# Designing a minibinder for 3-oxoacyl-ACP reductase

A methionine sits on a strand of bacterial 3-oxoacyl-ACP reductase, offering a binder both a backbone to pair with and a nonpolar side chain to cover. None of the binders here has been made or assayed, so every structure and every effect on binding is a computed prediction.

The target sequence: MHIVITGAAGTLGKAAAEKAREYGARVTGLDIQDLDALPHTDSYQRLDLLDRDATLACFRQLGHVDALLNIAGGFAMGDEAADPDSQQWQQMFRLNVETMRNATMGAVPLMQAQGSGAIVNIGALGALSGQGGMSAYCCAKGSVMKLTESLADELRTQNINVNAVLPSIIDTPPNREGMPDADFSSWVSPHDLAEVICFLASSAARAVHGALLPVRGLS

The starting binder: DEKEAEFQAAARAFLREYHRDLKRIGDADRAARRRAFQKFRRQLKAKGREILGHPNASVIIPGNN

The predicted pose of the binder on its target:
């Protein structure tokens, strides 16, 4: 089983790679960080997922992908939705939507030729509704959730399942730095979230199509 | 670039202050919570003008998904 992980150098990406290796998968990590190697991966490639041509070429060279974990993404807040000077909208759609679209465009032709595949995307519980000061983030993650459903509907009859996890706050160093006085034990551990992601990527979940699955932890 | 990194470091400090303000205020006082957000917003705009030369800036945490 070959699992490709975008955002592999981040906290969740590393946890997903570790979990995938525990299940005996071969792991390819993709991230924009310039690294020689990454723990729990069989190969690592520096890739800017916003470069569509490079992304498509990367997947063609891989040749076979059983699961794609679209973990690349990010968070932003601070702008108001009606601020004409804001650039947060474009930034959030590039970081969260275009990255996953390009990786998916690379993986799906391989999965179609194979007659099987799984895609797992990262939504957000906080994006089930709009929140002031976070409209670009909420709309970008909402778009990921809608794209998950559309892809699932398009690919279901070809034995390719597409699902998303919707975490609350993930326990990561950046989140701890931003909220140092929070109760971290109520957040979603990257390990627990990786368990759910890898289940959705596995053959055990092959009948699950278009799920938007909350992973709330204790918050 | 160097200016963007400098801005984001300051912006993360404002974010920490904002979250501490929210914790101190609690959930019930919506007006105080809105004032804390507007203070955070003003800090971002002022720092954006200072470091980036424009006020249209926000906290961005790439890779924190």

The binder's first helix lies against target Met77 and the stretch from Glu177 to Asp181, while its second helix faces target Glu80 and Asp83. A short binder strand pairs with target Phe75 and Met77, then leads into a tail. Each round mutates the baseline, the best design so far.

## The first helix and the tail

What happens with p.Leu15Val + p.Arg16Glu? The design is predicted to bind far worse, and no reliable complex emerges. In the baseline, binder Leu15 only grazes the target, while Arg16 rests against target Glu177, Gly178 and Pro180. Placing one glutamate beside another plausibly causes repulsion, although this round cannot separate the mutations. Neither is kept.

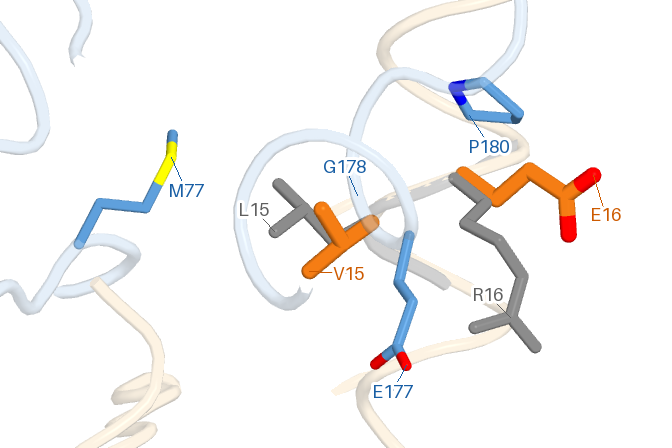
The p.Leu15Val + p.Arg16Glu variant on the earlier pose, with old side chains gray, new ones orange, and target Met77, Glu177, Gly178 and Pro180 blue. Here and below, any dashes link polar atoms that lie close in one sampled model; a bond that most other predictions lack is treated as absent in the text.

How does p.Phe7Tyr + p.Ile61His + p.Asn64Tyr fare? The modelled interaction gets weaker, so the baseline stays. Binder position 7 makes no lasting contact, and His61 preserves the strand pairing. Tyr64 lies against target Gly74, Phe75 and Asn175 but gives up the asparagine's hydrogen bonds to target Thr172 and Asn175, possibly a poor trade.

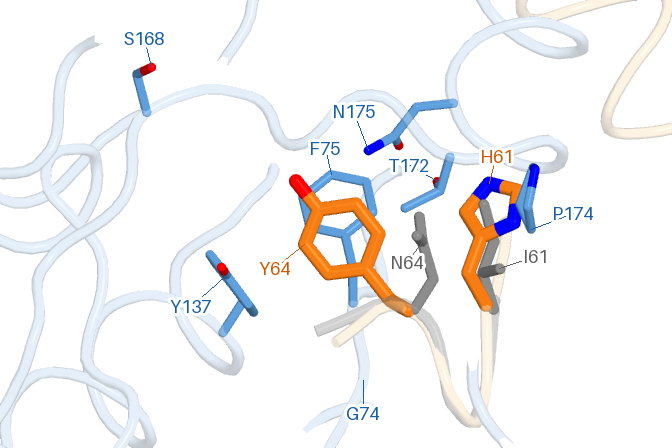
The p.Ile61His + p.Asn64Tyr mutations near target Phe75, Thr172, Pro174 and Asn175.

And p.Leu44Ala + p.Asn65Phe? This pair is predicted to bind better and becomes the baseline. Trimming binder Leu44 removes only a glancing contact with target Gly78. At position 65, hydrogen bonds to target Ile71 and Lys141 give way to a backbone bond with Thr11, and the phenylalanine packs against target Gly73 and Lys141. A ring may fill this space better, though either mutation could contribute.

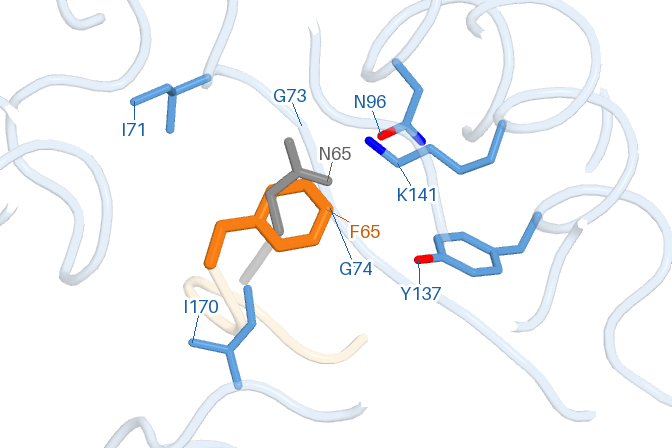
The p.Asn65Phe mutation among target Ile71, Gly73, Lys141 and Ile170.

## The helical faces

What would you expect from p.Arg20Val + p.Pro62Lys? Predicted binding is far worse, with no dependable placement, and the pair is dropped. Valine cannot reproduce binder Arg20's salt bridge with target Asp181. Binder Pro62 has no steady contact, but its rigid ring may help shape the strand.

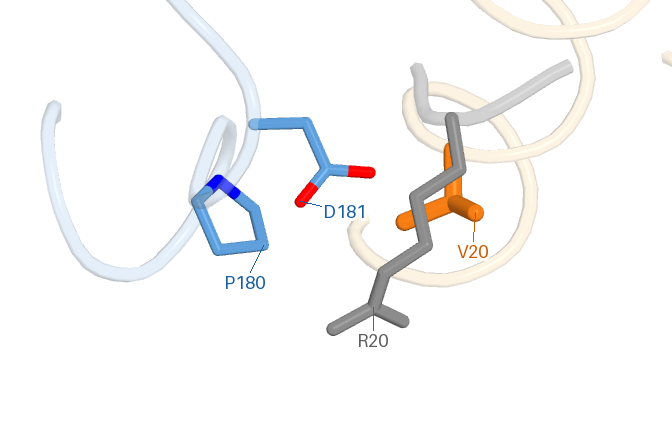
The p.Arg20Val mutation beside target Pro180 and Asp181.

What does p.Asp21Glu do? The modelled interaction gets weaker, and aspartate stays. Neither side chain holds a contact with the target. Binder Arg41 loses its salt bridge to target Asp83, but the contacts offer no clear explanation for the result.

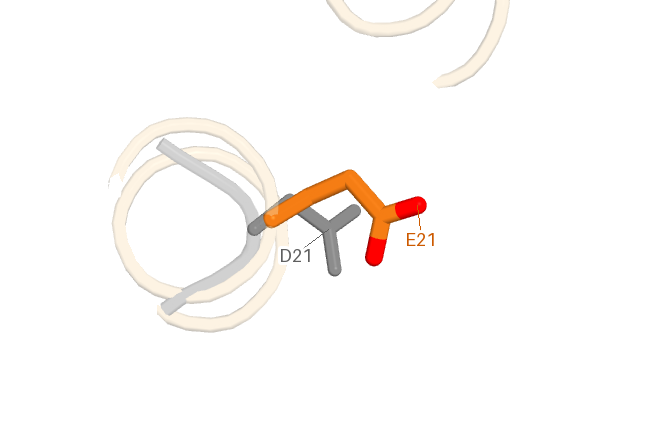
The p.Asp21Glu mutation, with no target residue near enough to draw.

How about p.His19Asn + p.Phe40Met + p.Pro62Arg? This design is predicted to bind far worse and is set aside, its position on the target uncertain. In the baseline, binder His19 leans on target Met179 and binder Phe40 on target Gly78. Losing either ring, or the proline's stiffness, could be responsible.

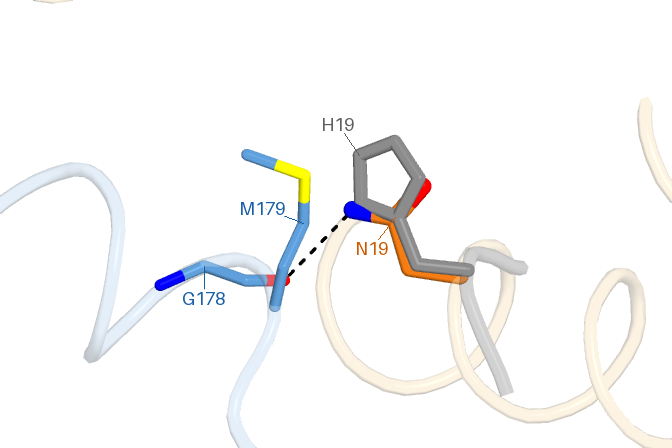
The p.His19Asn mutation beside target Gly178 and Met179.

Where does p.Arg16Leu + p.Ile61Leu lead? To a much weaker modelled interaction with no trustworthy arrangement, so the baseline stands. Leucine lacks the reach and charge that binder Arg16 brings to the surface around target Glu177. It also favors strands less than isoleucine does, which may matter where binder position 61 pairs with target Phe75.

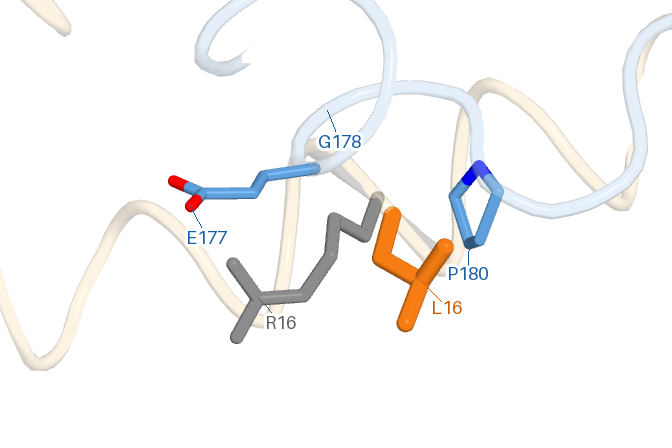
The p.Arg16Leu mutation on the earlier pose, with target Glu177, Gly178 and Pro180.

What follows from p.Phe37Asp? The binder is predicted to bind far worse and can no longer be placed with confidence. Its Phe37, which is retained, covers target Met77, Gly78 and Gly133. A small, charged aspartate probably suits that nonpolar patch badly, especially with target Glu80 nearby.

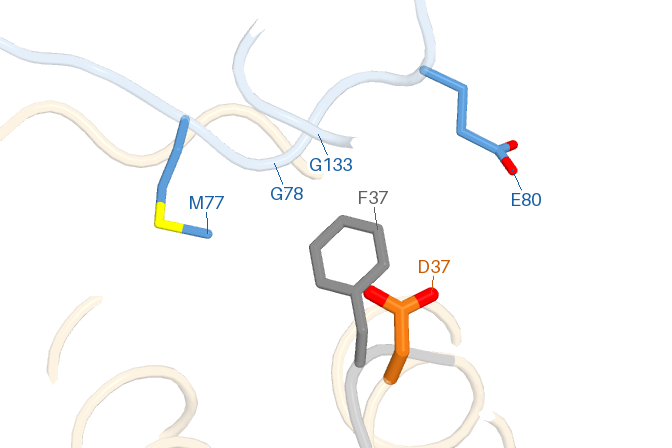
The p.Phe37Asp mutation with target Met77, Gly78, Glu80 and Gly133.

## The tail and the far end of the first helix

What comes of p.Arg20Lys + p.Asn64Ile + p.Phe65Ser? The modelled interaction gets much weaker, and none is kept. Although still positive, binder Lys20 merely brushes target Asp181, without a salt bridge. Binder Ile64 gains a backbone bond to target Phe75, while Ser65 exchanges target Thr11, Gly73 and Lys141 for Ile122 and Tyr137. The missing bridge and ring are both plausible causes.

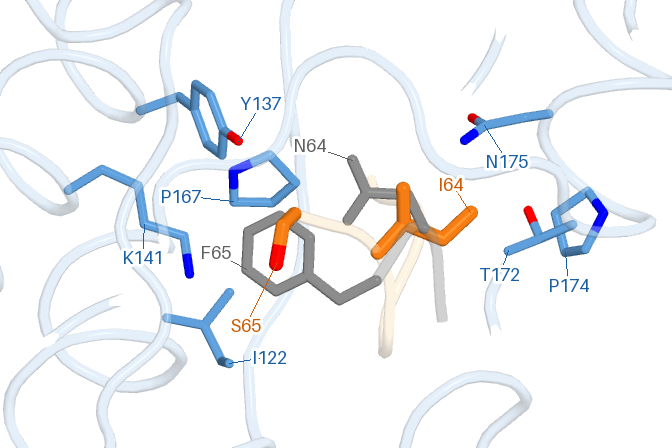
The p.Asn64Ile + p.Phe65Ser mutations, with the old binder on the new pose, near target Ile122, Tyr137 and Asn175.

How does p.Lys23Val + p.Ala44Leu + p.Phe65Asn compare? It is predicted to bind worse and is discarded. Binder Val23 loses the lysine's contact with target Asp181, and the other mutations restore starting residues. Asn65 keeps the backbone bond to target Thr11 but no longer packs against Gly73 and Lys141, consistent with a preference for phenylalanine.

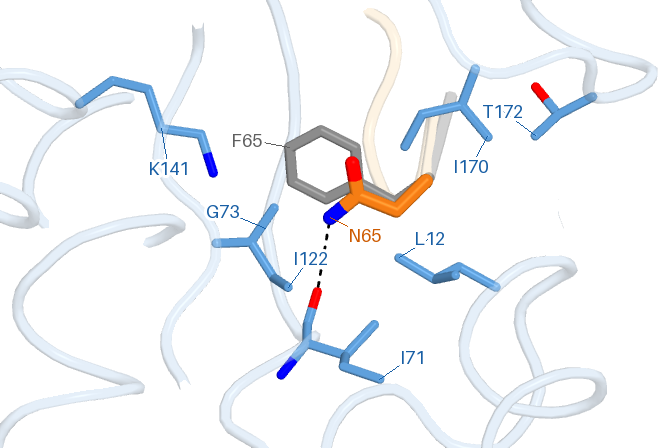
The p.Phe65Asn mutation among target Leu12, Ile71, Gly73, Lys141 and Ile170.

What about p.Leu15Val + p.Lys23Gly? Predicted binding is about the same, and the baseline is unchanged. Binder Val15 still meets target Met77, as Phe40 now does, while Gly23 lets go of target Asp181. The lysine's hydrogen bond thus seems dispensable, and the tolerance of valine points toward p.Arg16Glu as the opening round's problem.

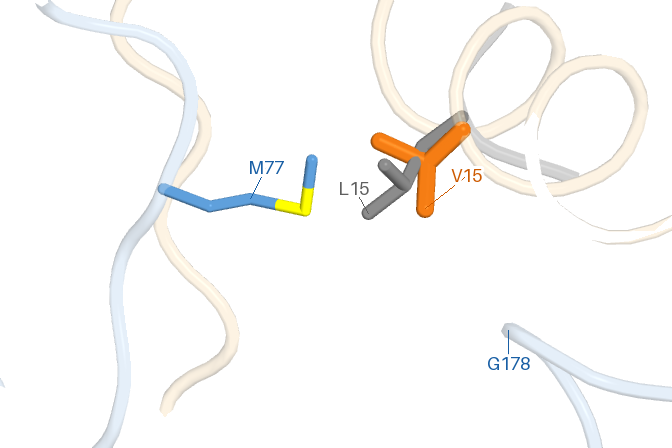
The p.Leu15Val mutation beside target Met77 and Gly178.

What is your guess for p.Ala57Gln + p.Asn64Ser + p.Phe65Met? The modelled interaction gets far weaker, so all are dropped. Yet binder Gln57 forms hydrogen bonds to target Asp79 and Asp83, Ser64 to target Phe75 and Asn175, and Met65 to target Thr11 and Leu12. These contacts do not explain the decline, though the terminal ring is again absent.

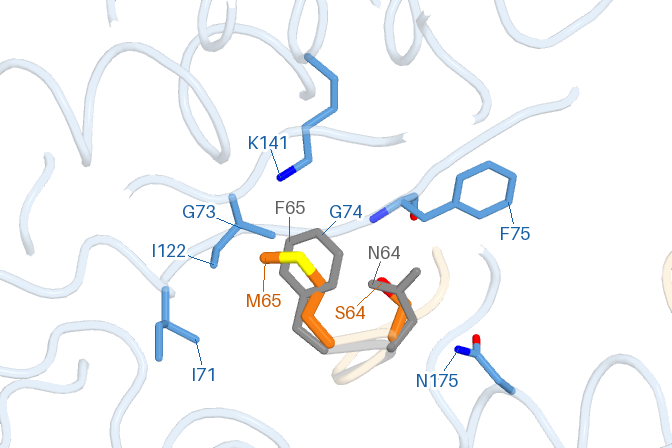
The p.Asn64Ser + p.Phe65Met mutations near target Gly73, Phe75, Ile122 and Asn175.

Which way does p.Lys23Leu go? It is predicted to bind better and joins the baseline. Leucine gives up the hydrogen bond to target Asp181's backbone but stays packed against that residue, as valine and glycine do not. Nonpolar reach may be what counts. Elsewhere, binder Asn64 gains a hydrogen bond to target Thr172, and binder Arg41 loses its bridge to target Asp83, suggesting that bridge is not essential.

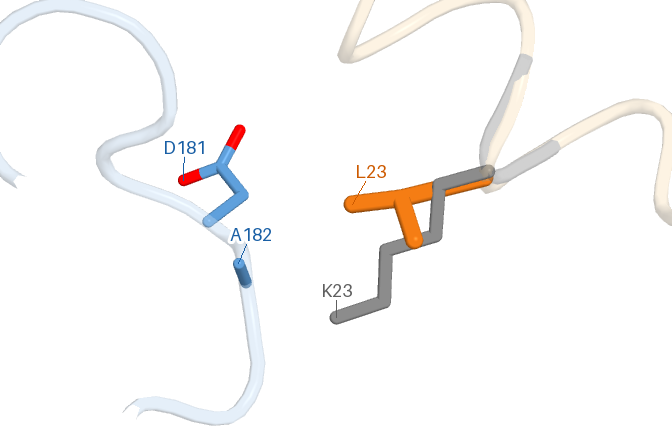
The p.Lys23Leu mutation beside target Asp181 and Ala182.

## Around target Met77 and the paired strands

What happens with p.Phe14Leu + p.Leu15Met + p.Asn56Ser? The modelled interaction gets stronger, and all three carry forward. Of these binder positions, only 15 steadily touches the target, at Met77 both before and after. Binder Phe40 gains contact with that methionine as Phe37 exchanges it for target Glu80, and Arg41 regains target Asp83. Flexible Met15 may let the helices settle better, but its effect is not isolated.

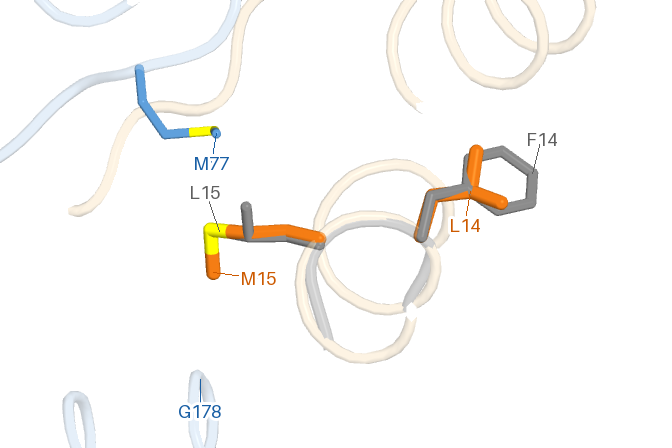
The p.Phe14Leu + p.Leu15Met mutations with target Met77 and Gly178.

And p.Ile60Met? The modelled interaction is essentially unchanged, so isoleucine stays. Both side chains touch target Gln91, and methionine trades target Gln88 for Ala76 and Met92, apparently an even exchange.

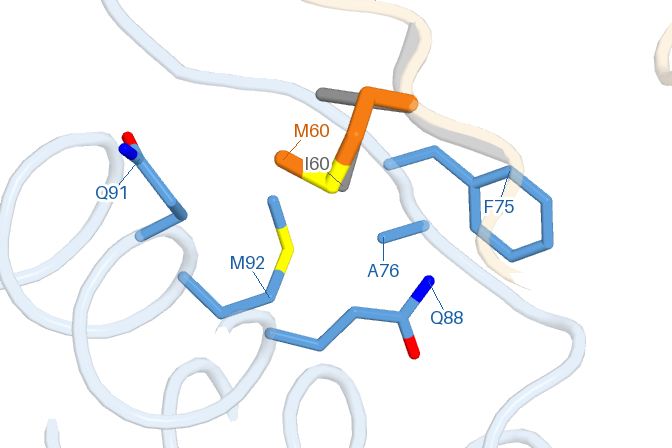
The p.Ile60Met mutation among target Ala76, Gln88, Gln91 and Met92.

How does p.Tyr18Lys + p.Ile61Leu turn out? It is predicted to bind far worse and is not adopted. Binder Leu61 keeps the backbone bond to target Phe75, but Lys18 hardly reaches target Met77, which the tyrosine covers. Binder Phe37 and Gln38 also lose target Glu80. Uncovering the methionine is a plausible cost, though Leu61 may share the blame.

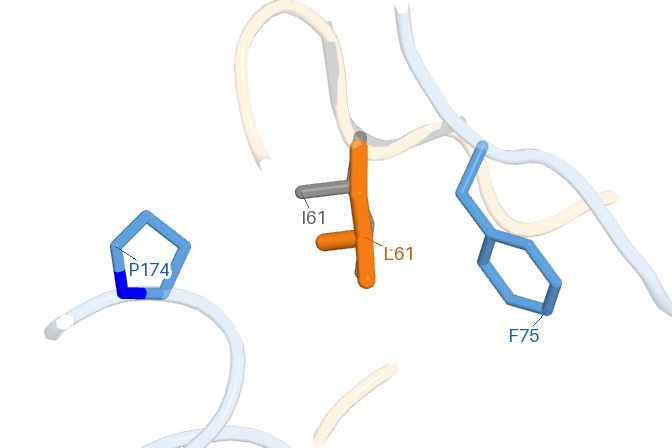
The p.Ile61Leu mutation beside target Phe75 and Pro174.

What does p.Arg20Asn + p.Val59His bring? A much weaker modelled interaction with no convincing complex, leaving the baseline in place. Neutral asparagine cannot form a salt bridge with target Asp181. Binder Val59 both pairs with and rests against target Met77, where a bulkier, more polar histidine may fit poorly.

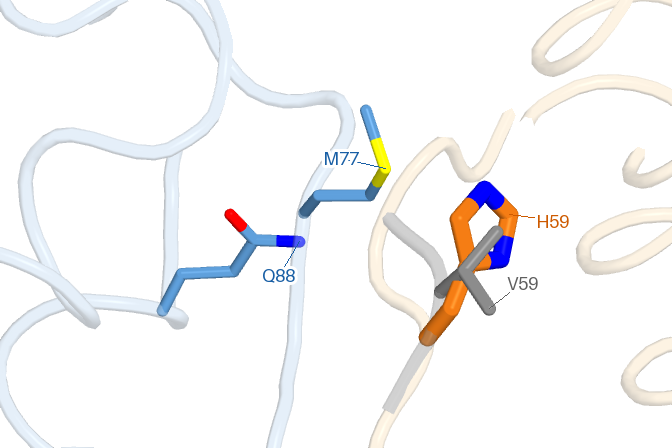
The p.Val59His mutation with target Met77 and Gln88.

## The whole interface

The best design carries p.Phe14Leu + p.Leu15Met + p.Lys23Leu + p.Leu44Ala + p.Asn56Ser + p.Asn65Phe and is predicted to bind far better than the start.

Its sequence: DEKEAEFQAAARALMREYHRDLLRIGDADRAARRRAFQKFRRQAKAKGREILGHPSASVIIPGNF

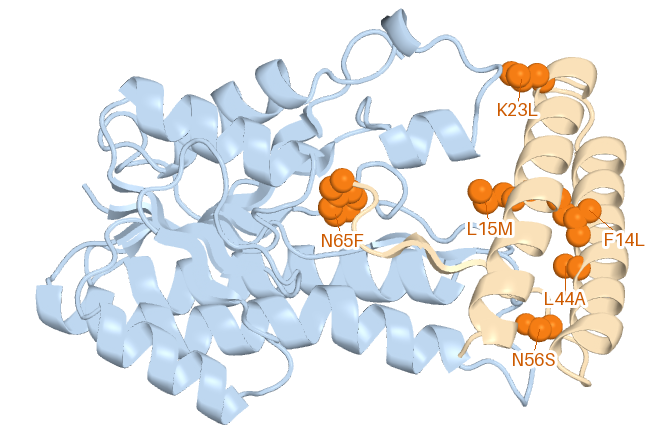
The final complex, with the target pale blue, the binder pale orange and the mutated side chains as orange spheres.

So what does this target want? The predictions favor backbone hydrogen bonds from binder Val59, Ile61 and Gly63 to target Met77, Phe75 and Gly73, respectively. They favor nonpolar or aromatic cover for target Met77 from binder positions 15, 18 and 40, with Phe37 over target Gly78 and Gly133. The best tail has Asn64 followed by Phe65, which nestles among target Leu12, Ile122, Lys141 and Ile170.

Along the target's acidic stretch from Glu177 to Asp181, the favored binder residues are arginine at 16 and 20, histidine at 19 and leucine at 23. Binder Gln38 and Arg41 supply polar partners for target Glu80, while positions 15 and 60 accept some nonpolar variation.

The clearest thing to avoid is aspartate at binder position 37, and glutamate at 21 is also disfavored on its own. Replacing binder Arg16, Arg20, Ile61, Pro62, Asn64 or Phe65 repeatedly accompanies weaker predicted binding, though always alongside other mutations, so their individual roles remain inferences.